A lone tyrosine sits on a helix of the BolA-like protein, within a binding site that also takes in neighbouring strands and loops. This protein was the target for a 72-residue minibinder that faced it with two helices and a loop. Every structure and binding outcome here was computed; none was measured.

Target sequence: MAMELPVLKQMIEEALPGSDVTVEDLVGDNNHLSAKVVSEAFRGKSRVQQHQMVYAALKGKMDGMDGELHALQLQTSVPD

Starting binder: SREDEIIKEHIEVLREGKEIFENNPAKIKEEKPIVKDMVRRIRRRLERPYTKASDELKQELEKENQEVAKFL

Here is the predicted structure of the unmutated complex.
Amino acid sequence: MAMELPVLKQMIEEALPGSDVTVEDLVGDNNHLSAKVVSEAFRGKSRVQQHQMVYAALKGKMDGMDGELHALQLQTSVPD
Amino acid sequence: SREDEIIKEHIEVLREGKEIFENNPAKIKEEKPIVKDMVRRIRRRLERPYTKASDELKQELEKENQEVAKFL
């Protein structure tokens, strides 16, 4: 299934309410997706934990989209 | 490039994890499953060509990923 960027953005926003989510198809091939996620929920957590929180939140919603989920690259931060 | 920026972030994340493991052995047990998944994702990502990323950054990512994997 081809992942629509607005759908990916909405999925992350629903899983991490109040987050600032920016999504991008880095190459235009729907196989190199990127998401930048800024969330207060990341405060006090390592970046490894922040990345895992996003992947875990999406896994139950994206079953059957293994290629797109595995290709999703993340940048995470805590809001100022 | 955007791919270069993302690779740099992943290198920083790996280095942060390695520092935690080197300095806080008790946290290795707590974080091991999370780090194992990250190492696997990065390894799978390296099997696919990055289209615009520099070879130097890809090599650095691979080296850092292997270093962290030694703690697993």

Each candidate was made from the baseline, the best design up to that point, and compared with it. Replacements and numbered positions always belong to the binder.

## Candidate 1: position 16

E to D at position 16 shortened a helix 1 residue that grazed target S46 and R47. The predicted effect was neither stronger nor weaker binding, so the baseline stood. D16 still brushed R47, suggesting that this marginal contact did not need glutamate's reach.

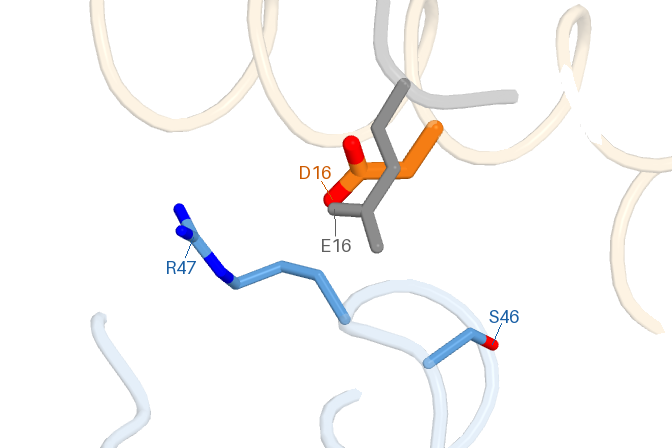
E to D at position 16 near target S46 and R47, with the old side chain gray, the new orange and target residues blue. Dashes in these pictures mark polar contacts in a single prediction; the text follows the consensus of the predictions, so the two can differ.

## Candidate 2: positions 45 and 48

R to I at position 45 came with R to D at position 48. On helix 2, R45 had hydrogen-bonded to target H32 and lain against H32 and Q73; in the loop, R48 had skimmed target N31, G67 and A71. With both introduced, predicted binding improved, and this became the baseline.

I45 rested on target A71 and Q73, D48 took over the bond to H32, and binder E3 and H10 gained hydrogen bonds to target Q73 and the L74 backbone, respectively. A compact hydrophobe and a short acceptor plausibly suited these strands better than two arginines, though neither replacement was tested alone.

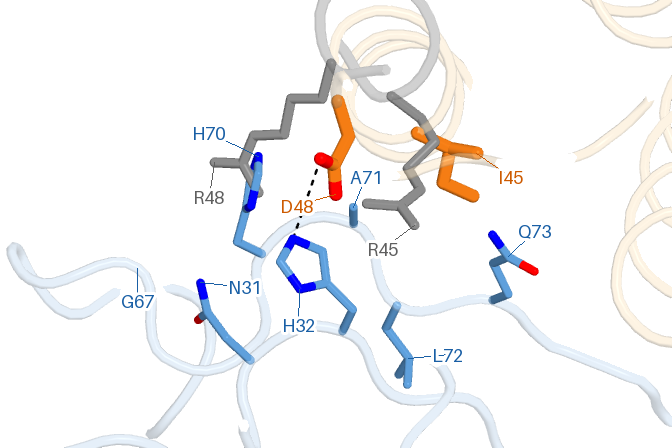
R to I at position 45 and R to D at position 48, with target H32, A71 and Q73.

## Candidate 3: positions 9 and 13

Helix 1 received E to L at position 9 and V to S at position 13. E9 had formed a salt bridge with target R47 and hydrogen bonds to H51 and the T76 backbone, while V13 nestled against target R47, V48 and H51. The pair was predicted to lower affinity sharply and was dropped. The binder could no longer be placed reliably, so new contacts were unknown. Removing a polar anchor along with adjacent hydrophobic packing probably undermined the interface.

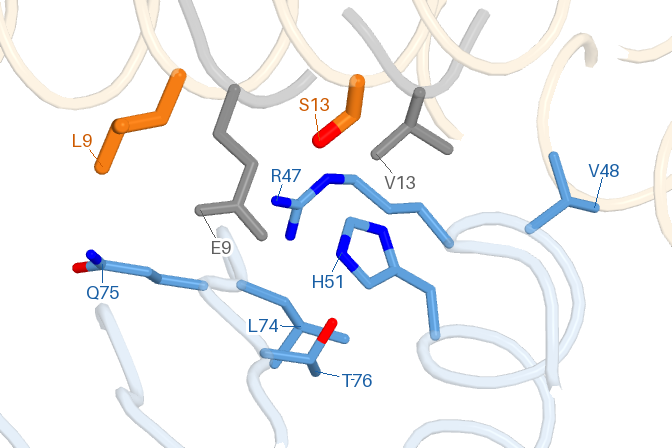
E to L at position 9 and V to S at position 13, with target R47, V48, H51 and T76.

## Candidate 4: position 50

Y to R at position 50 removed a loop aromatic that leaned on target H32. With arginine in place, the modelled binder engaged the target less well than the baseline. R50 formed a salt bridge with target D29, but that apparently could not repay the lost ring packing.

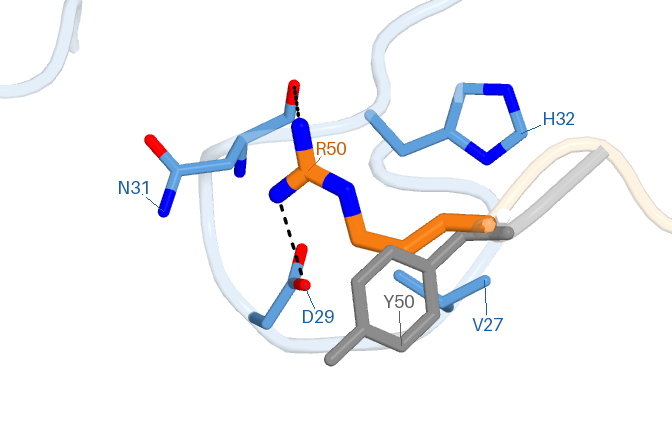
Y to R at position 50, with target D29 and H32.

## Candidate 5: positions 45 and 51

I to V at position 45 accompanied T to I at position 51, in the loop. I45 had covered target A71 and Q73, whereas T51 hardly reached Q73. Once both were introduced, the design became a weaker predicted binder. I51 met target H32, but V45 lost A71, and the bonds that binder E3 and H10 had gained in candidate 2 disappeared. Valine may have been too short, although either replacement could have been responsible.

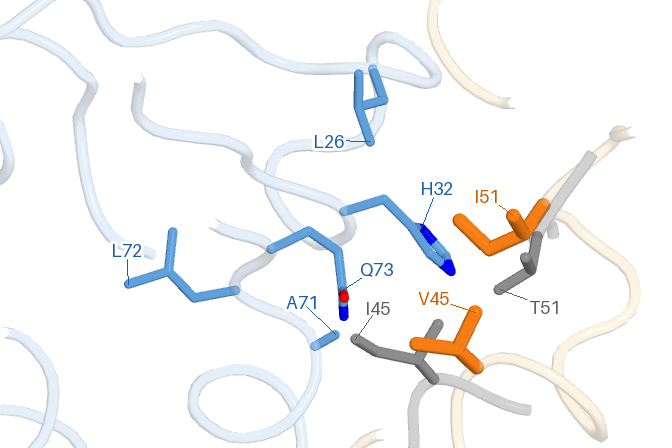
I to V at position 45 and T to I at position 51, with target H32, A71 and Q73.

## Candidate 6: position 31

E to V at position 31 altered a helix 2 residue in faint contact with target Q49. The computed effect on binding was negligible, and the baseline stayed. V31 found no steady partner, consistent with a peripheral position.

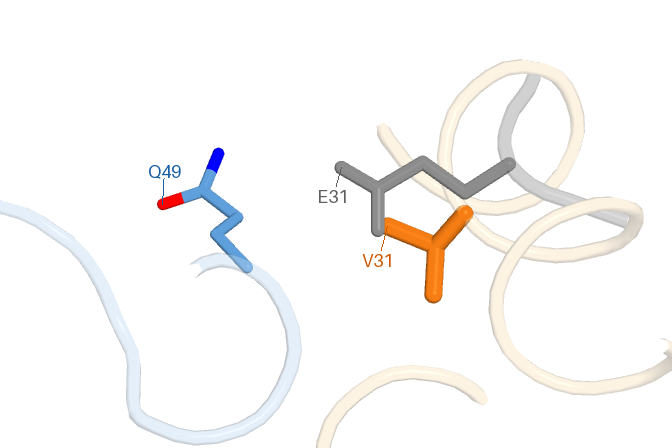
E to V at position 31, with target Q49.

## Candidate 7: position 13

V to L at position 13 enlarged the side chain seated against target R47, V48 and H51. When it entered the baseline, predicted binding weakened. L13 kept all three neighbours, but binder E3, H10 and D37 lost hydrogen bonds to the target. The extra bulk may have nudged the binder out of its seat.

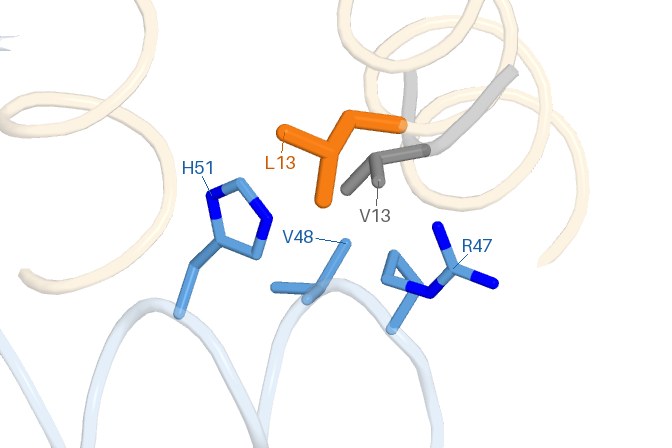
V to L at position 13, with target R47, V48 and H51.

## Candidate 8: positions 44 and 50

R to E at position 44, on helix 2, was paired with Y to F at position 50. R44 had grazed target H70 and A71, and Y50 had rested on target H32. The variant was predicted to preserve affinity and was not carried forward. E44 lay against H70, and F50 against target V27 and H32, suggesting that the ring mattered more than its hydroxyl.

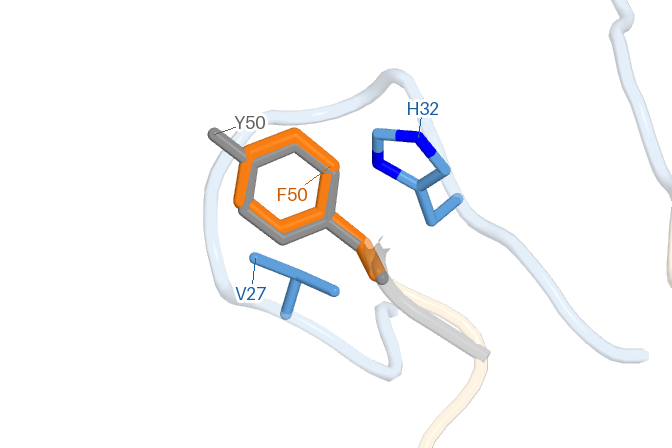
Y to F at position 50, with target V27 and H32.

## Candidate 9: position 2

R to K at position 2 changed the helix 1 residue salt-bridged to target E24. With lysine in place, modelled engagement matched that of the baseline, which was retained. K2 kept the bridge, so either positive side chain seemed adequate.

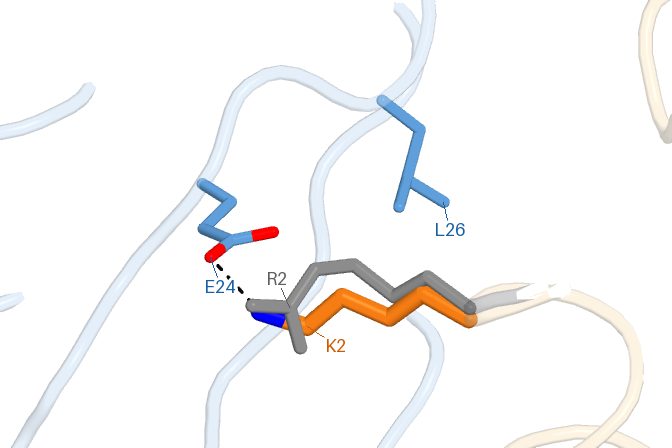
R to K at position 2, with target E24 and L26.

## Candidate 10: positions 6, 16 and 17

Helix 1 took I to T at position 6, E to S at position 16 and G to V at position 17. I6 had contacted target Q73 and Q75, E16 had bonded to the target R47 backbone, and G17 had scarcely met target V48. Together the replacements made a weaker predicted binder. T6 added target L74 and V17 reached V48, but S16 had no lasting contact. Losing that backbone bond or the hydrophobic bulk at position 6 could have outweighed the additions.

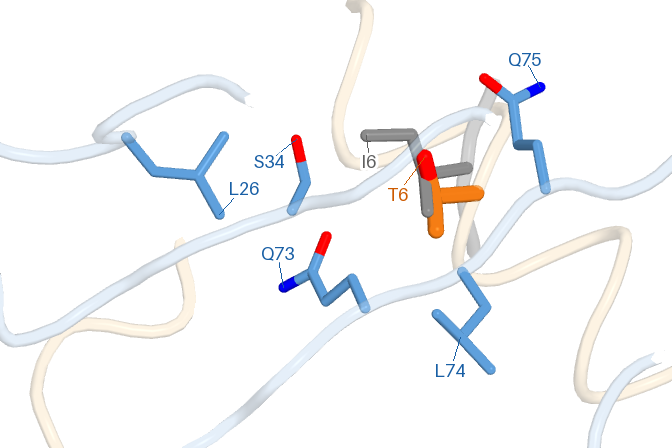
I to T at position 6, with target Q73, L74 and Q75.

## Candidate 11: positions 2 and 17

R to L at position 2 and G to Y at position 17 replaced the partner of target E24 and the glycine beside target V48. The expected effect was much weaker binding. Y17 pressed on V48 and hydrogen-bonded to target Q52, but L2 could form no salt bridge, and binder E3 and H10 lost their bonds to the target strand. The missing charge, the bulky ring or both may have been to blame.

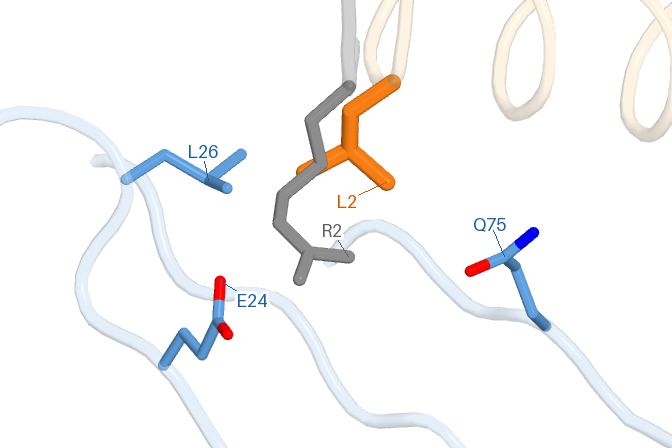
R to L at position 2, with target E24, L26 and Q75.

## Candidate 12: positions 6, 16 and 34

I to T at position 6 returned, alongside E to R at position 16 and I to L at position 34, on helix 2. I6 had touched target Q73 and Q75, E16 target R47, and I34 target Q52. When all three were introduced, modelled binding weakened. T6 traded Q75 for target L74, L34 stayed on Q52 and added a backbone hydrogen bond, and R16 found no stable partner. A positive charge near target R47 may have been unfavorable, though its effect was not isolated.

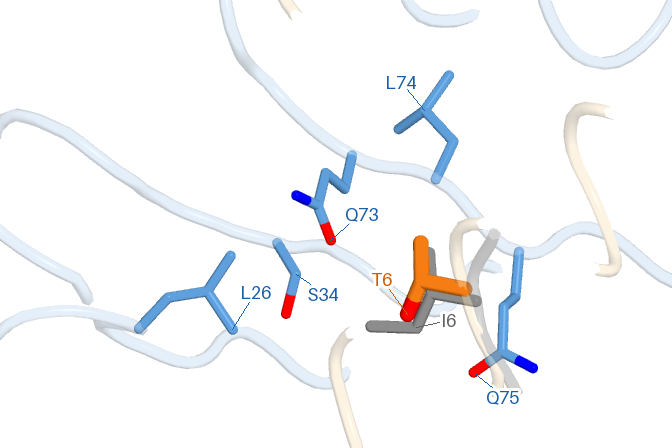
I to T at position 6, with target Q73, L74 and Q75.

## Candidate 13: positions 16 and 50

E to Y at position 16 and Y to I at position 50 changed the residues touching target R47 and H32, respectively. The variant was computed to lower affinity greatly. Y16 shifted to target S46 and V48 without the backbone bond, while I50 touched target V27 and H32. Losing both that bond and the loop's ring plausibly hurt, but the contacts did not fully explain so large a drop.

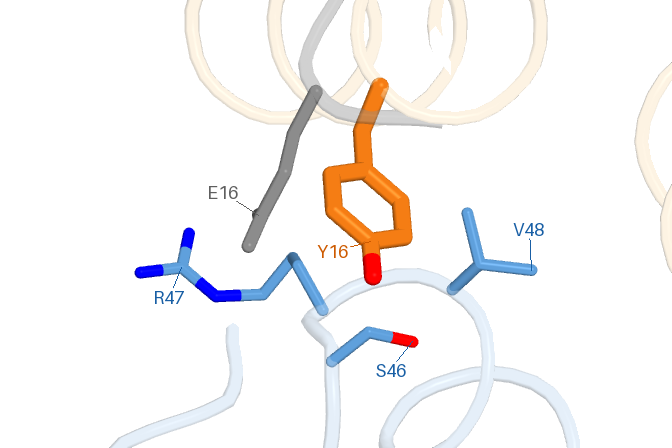
E to Y at position 16, with target S46, R47 and V48.

## Candidate 14: positions 6 and 16

I to P at position 6 came with E to K at position 16. I6 had lain across target Q73 and Q75, and E16 against target R47. With the pair in place, predicted engagement fell below the baseline's. P6 kept both neighbours, whereas K16 made no steady contact. Proline may have strained helix 1, and lysine could not accept a hydrogen bond as glutamate had.

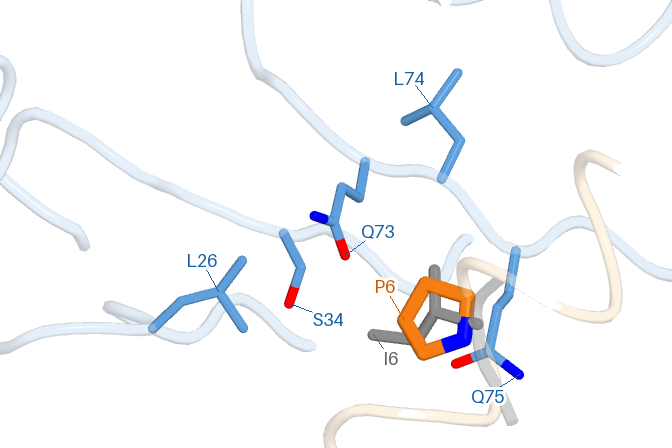
I to P at position 6, with target Q73 and Q75.

## Candidate 15: position 50

Y to K at position 50 again replaced the ring lying on target H32. Once it was introduced, the design became a weaker binder in the prediction. K50 touched H32 and bridged to target D29, but binder E9 lost its salt bridge to target R47, and binder E3 and H10 lost hydrogen bonds. As with arginine, a flexible cation seemed a poor substitute for an aromatic.

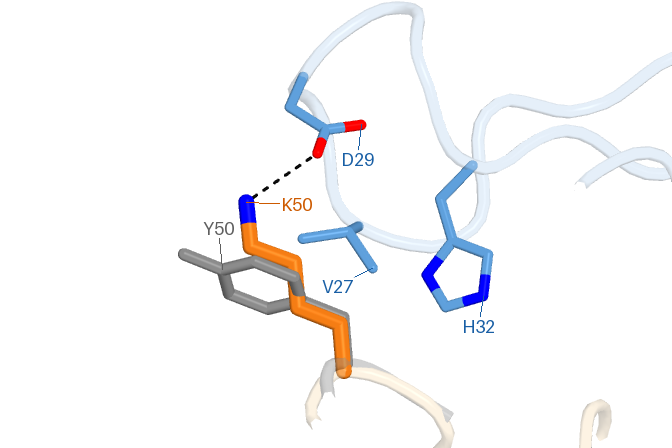
Y to K at position 50, with target V27, D29 and H32.

## Candidate 16: position 41

R to M at position 41 altered a helix 2 residue lying on target Y55 and M62. Binding was expected to be neither stronger nor weaker, and the baseline kept arginine. M41 additionally reached target L69, A71 and L72; the contacts did not explain why this broader packing brought no gain.

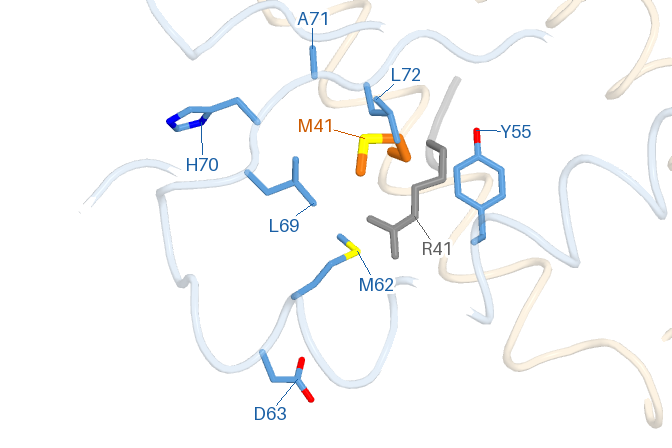
R to M at position 41, with target Y55, M62, L69, A71 and L72.

## Candidate 17: position 37

D to L at position 37 replaced a helix 2 aspartate hydrogen-bonded to target Q52. When leucine was introduced, predicted binding improved, giving a new baseline. L37 settled against target Y55, K59 and M62, while binder I34 reached target A56 and binder M38 moved from target V48 to Y55. Covering this largely nonpolar patch was probably worth more than the Q52 bond, which candidates 6, 9 and 16 had shed without evident cost.

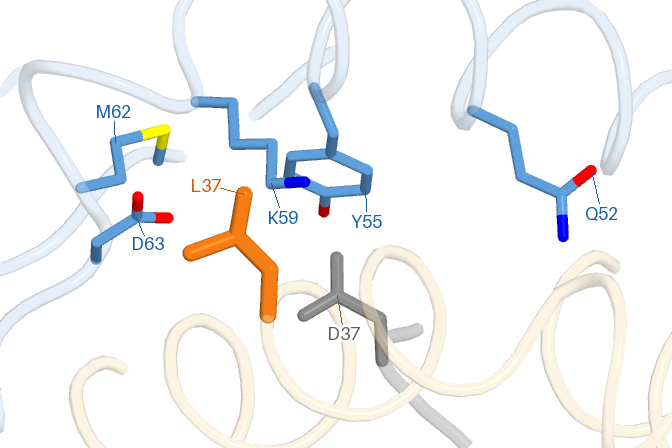
D to L at position 37, with target Q52, Y55, K59 and M62.

## Candidate 18: positions 2, 17 and 41

R to K at position 2 joined G to Q at position 17 and R to N at position 41. R2 had bridged to target E24, G17 had grazed target V48, and R41 had lain on target Y55 and M62 while bonding to the L69 and H70 backbones. The combination was predicted to enhance affinity and was kept.

K2 preserved the bridge, Q17 rested on V48 and hydrogen-bonded to target Q52, and N41 bonded to target Y55 and the L72 backbone while still touching M62. Lysine alone had been neutral earlier, so the two amides were the likelier contributors, though their shares could not be separated.

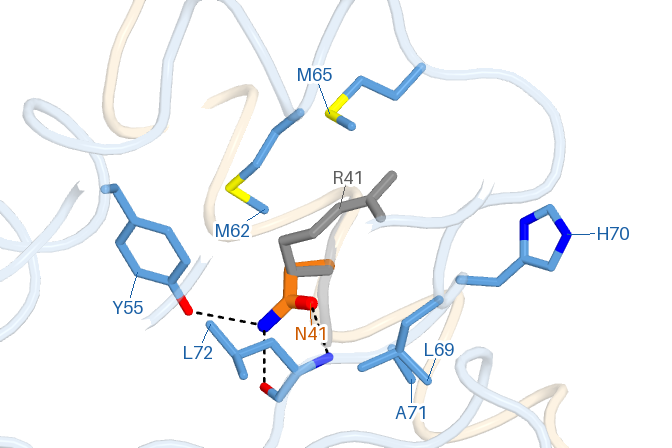
R to N at position 41, with target Y55, M62 and L72.

## The resulting design

Candidate 18 was the best overall, predicted to bind far better than the start. It carried K2, Q17, L37, N41, I45 and D48, accumulated from candidates 2, 17 and 18.

Final binder: SKEDEIIKEHIEVLREQKEIFENNPAKIKEEKPIVKLMVRNIRRILEDPYTKASDELKQELEKENQEVAKFL

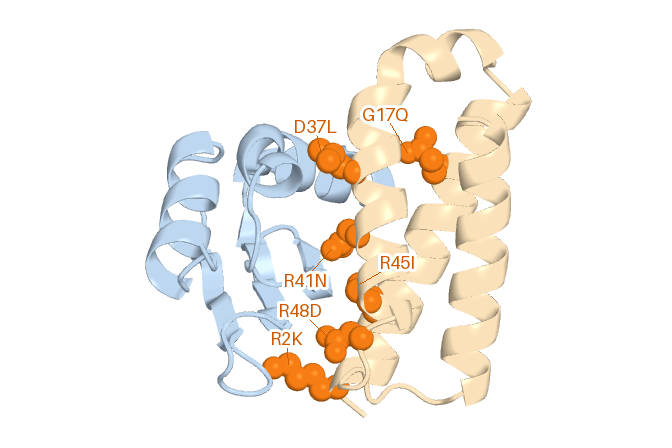
The final complex, target pale blue and binder pale orange, with side chains that differ from the start as orange spheres.

## What the predictions favored

On helix 1, the predictions favored glutamate at position 9 and a compact valine at 13 against target R47 and H51, with binder E3, I6 and H10 lining the target strand from Q73 to Q75. They also favored a positive charge at 2 for target E24, an acid at 16 and, in combination, glutamine at 17 for target V48 and Q52.

On helix 2, the clearest preference was leucine at 37 for the patch around target Y55, K59 and M62. Asparagine at 41 and isoleucine at 45 had support from combined replacements. In the loop, aspartate at 48 and an aromatic ring at 50 suited target H32.

Single replacements argued against leucine at 13 and a cation at 50. Grouped replacements argued, less specifically, against stripping the charge from 2 or 9, abandoning the acid at 16, putting threonine or proline at 6, and shortening the isoleucine at 45.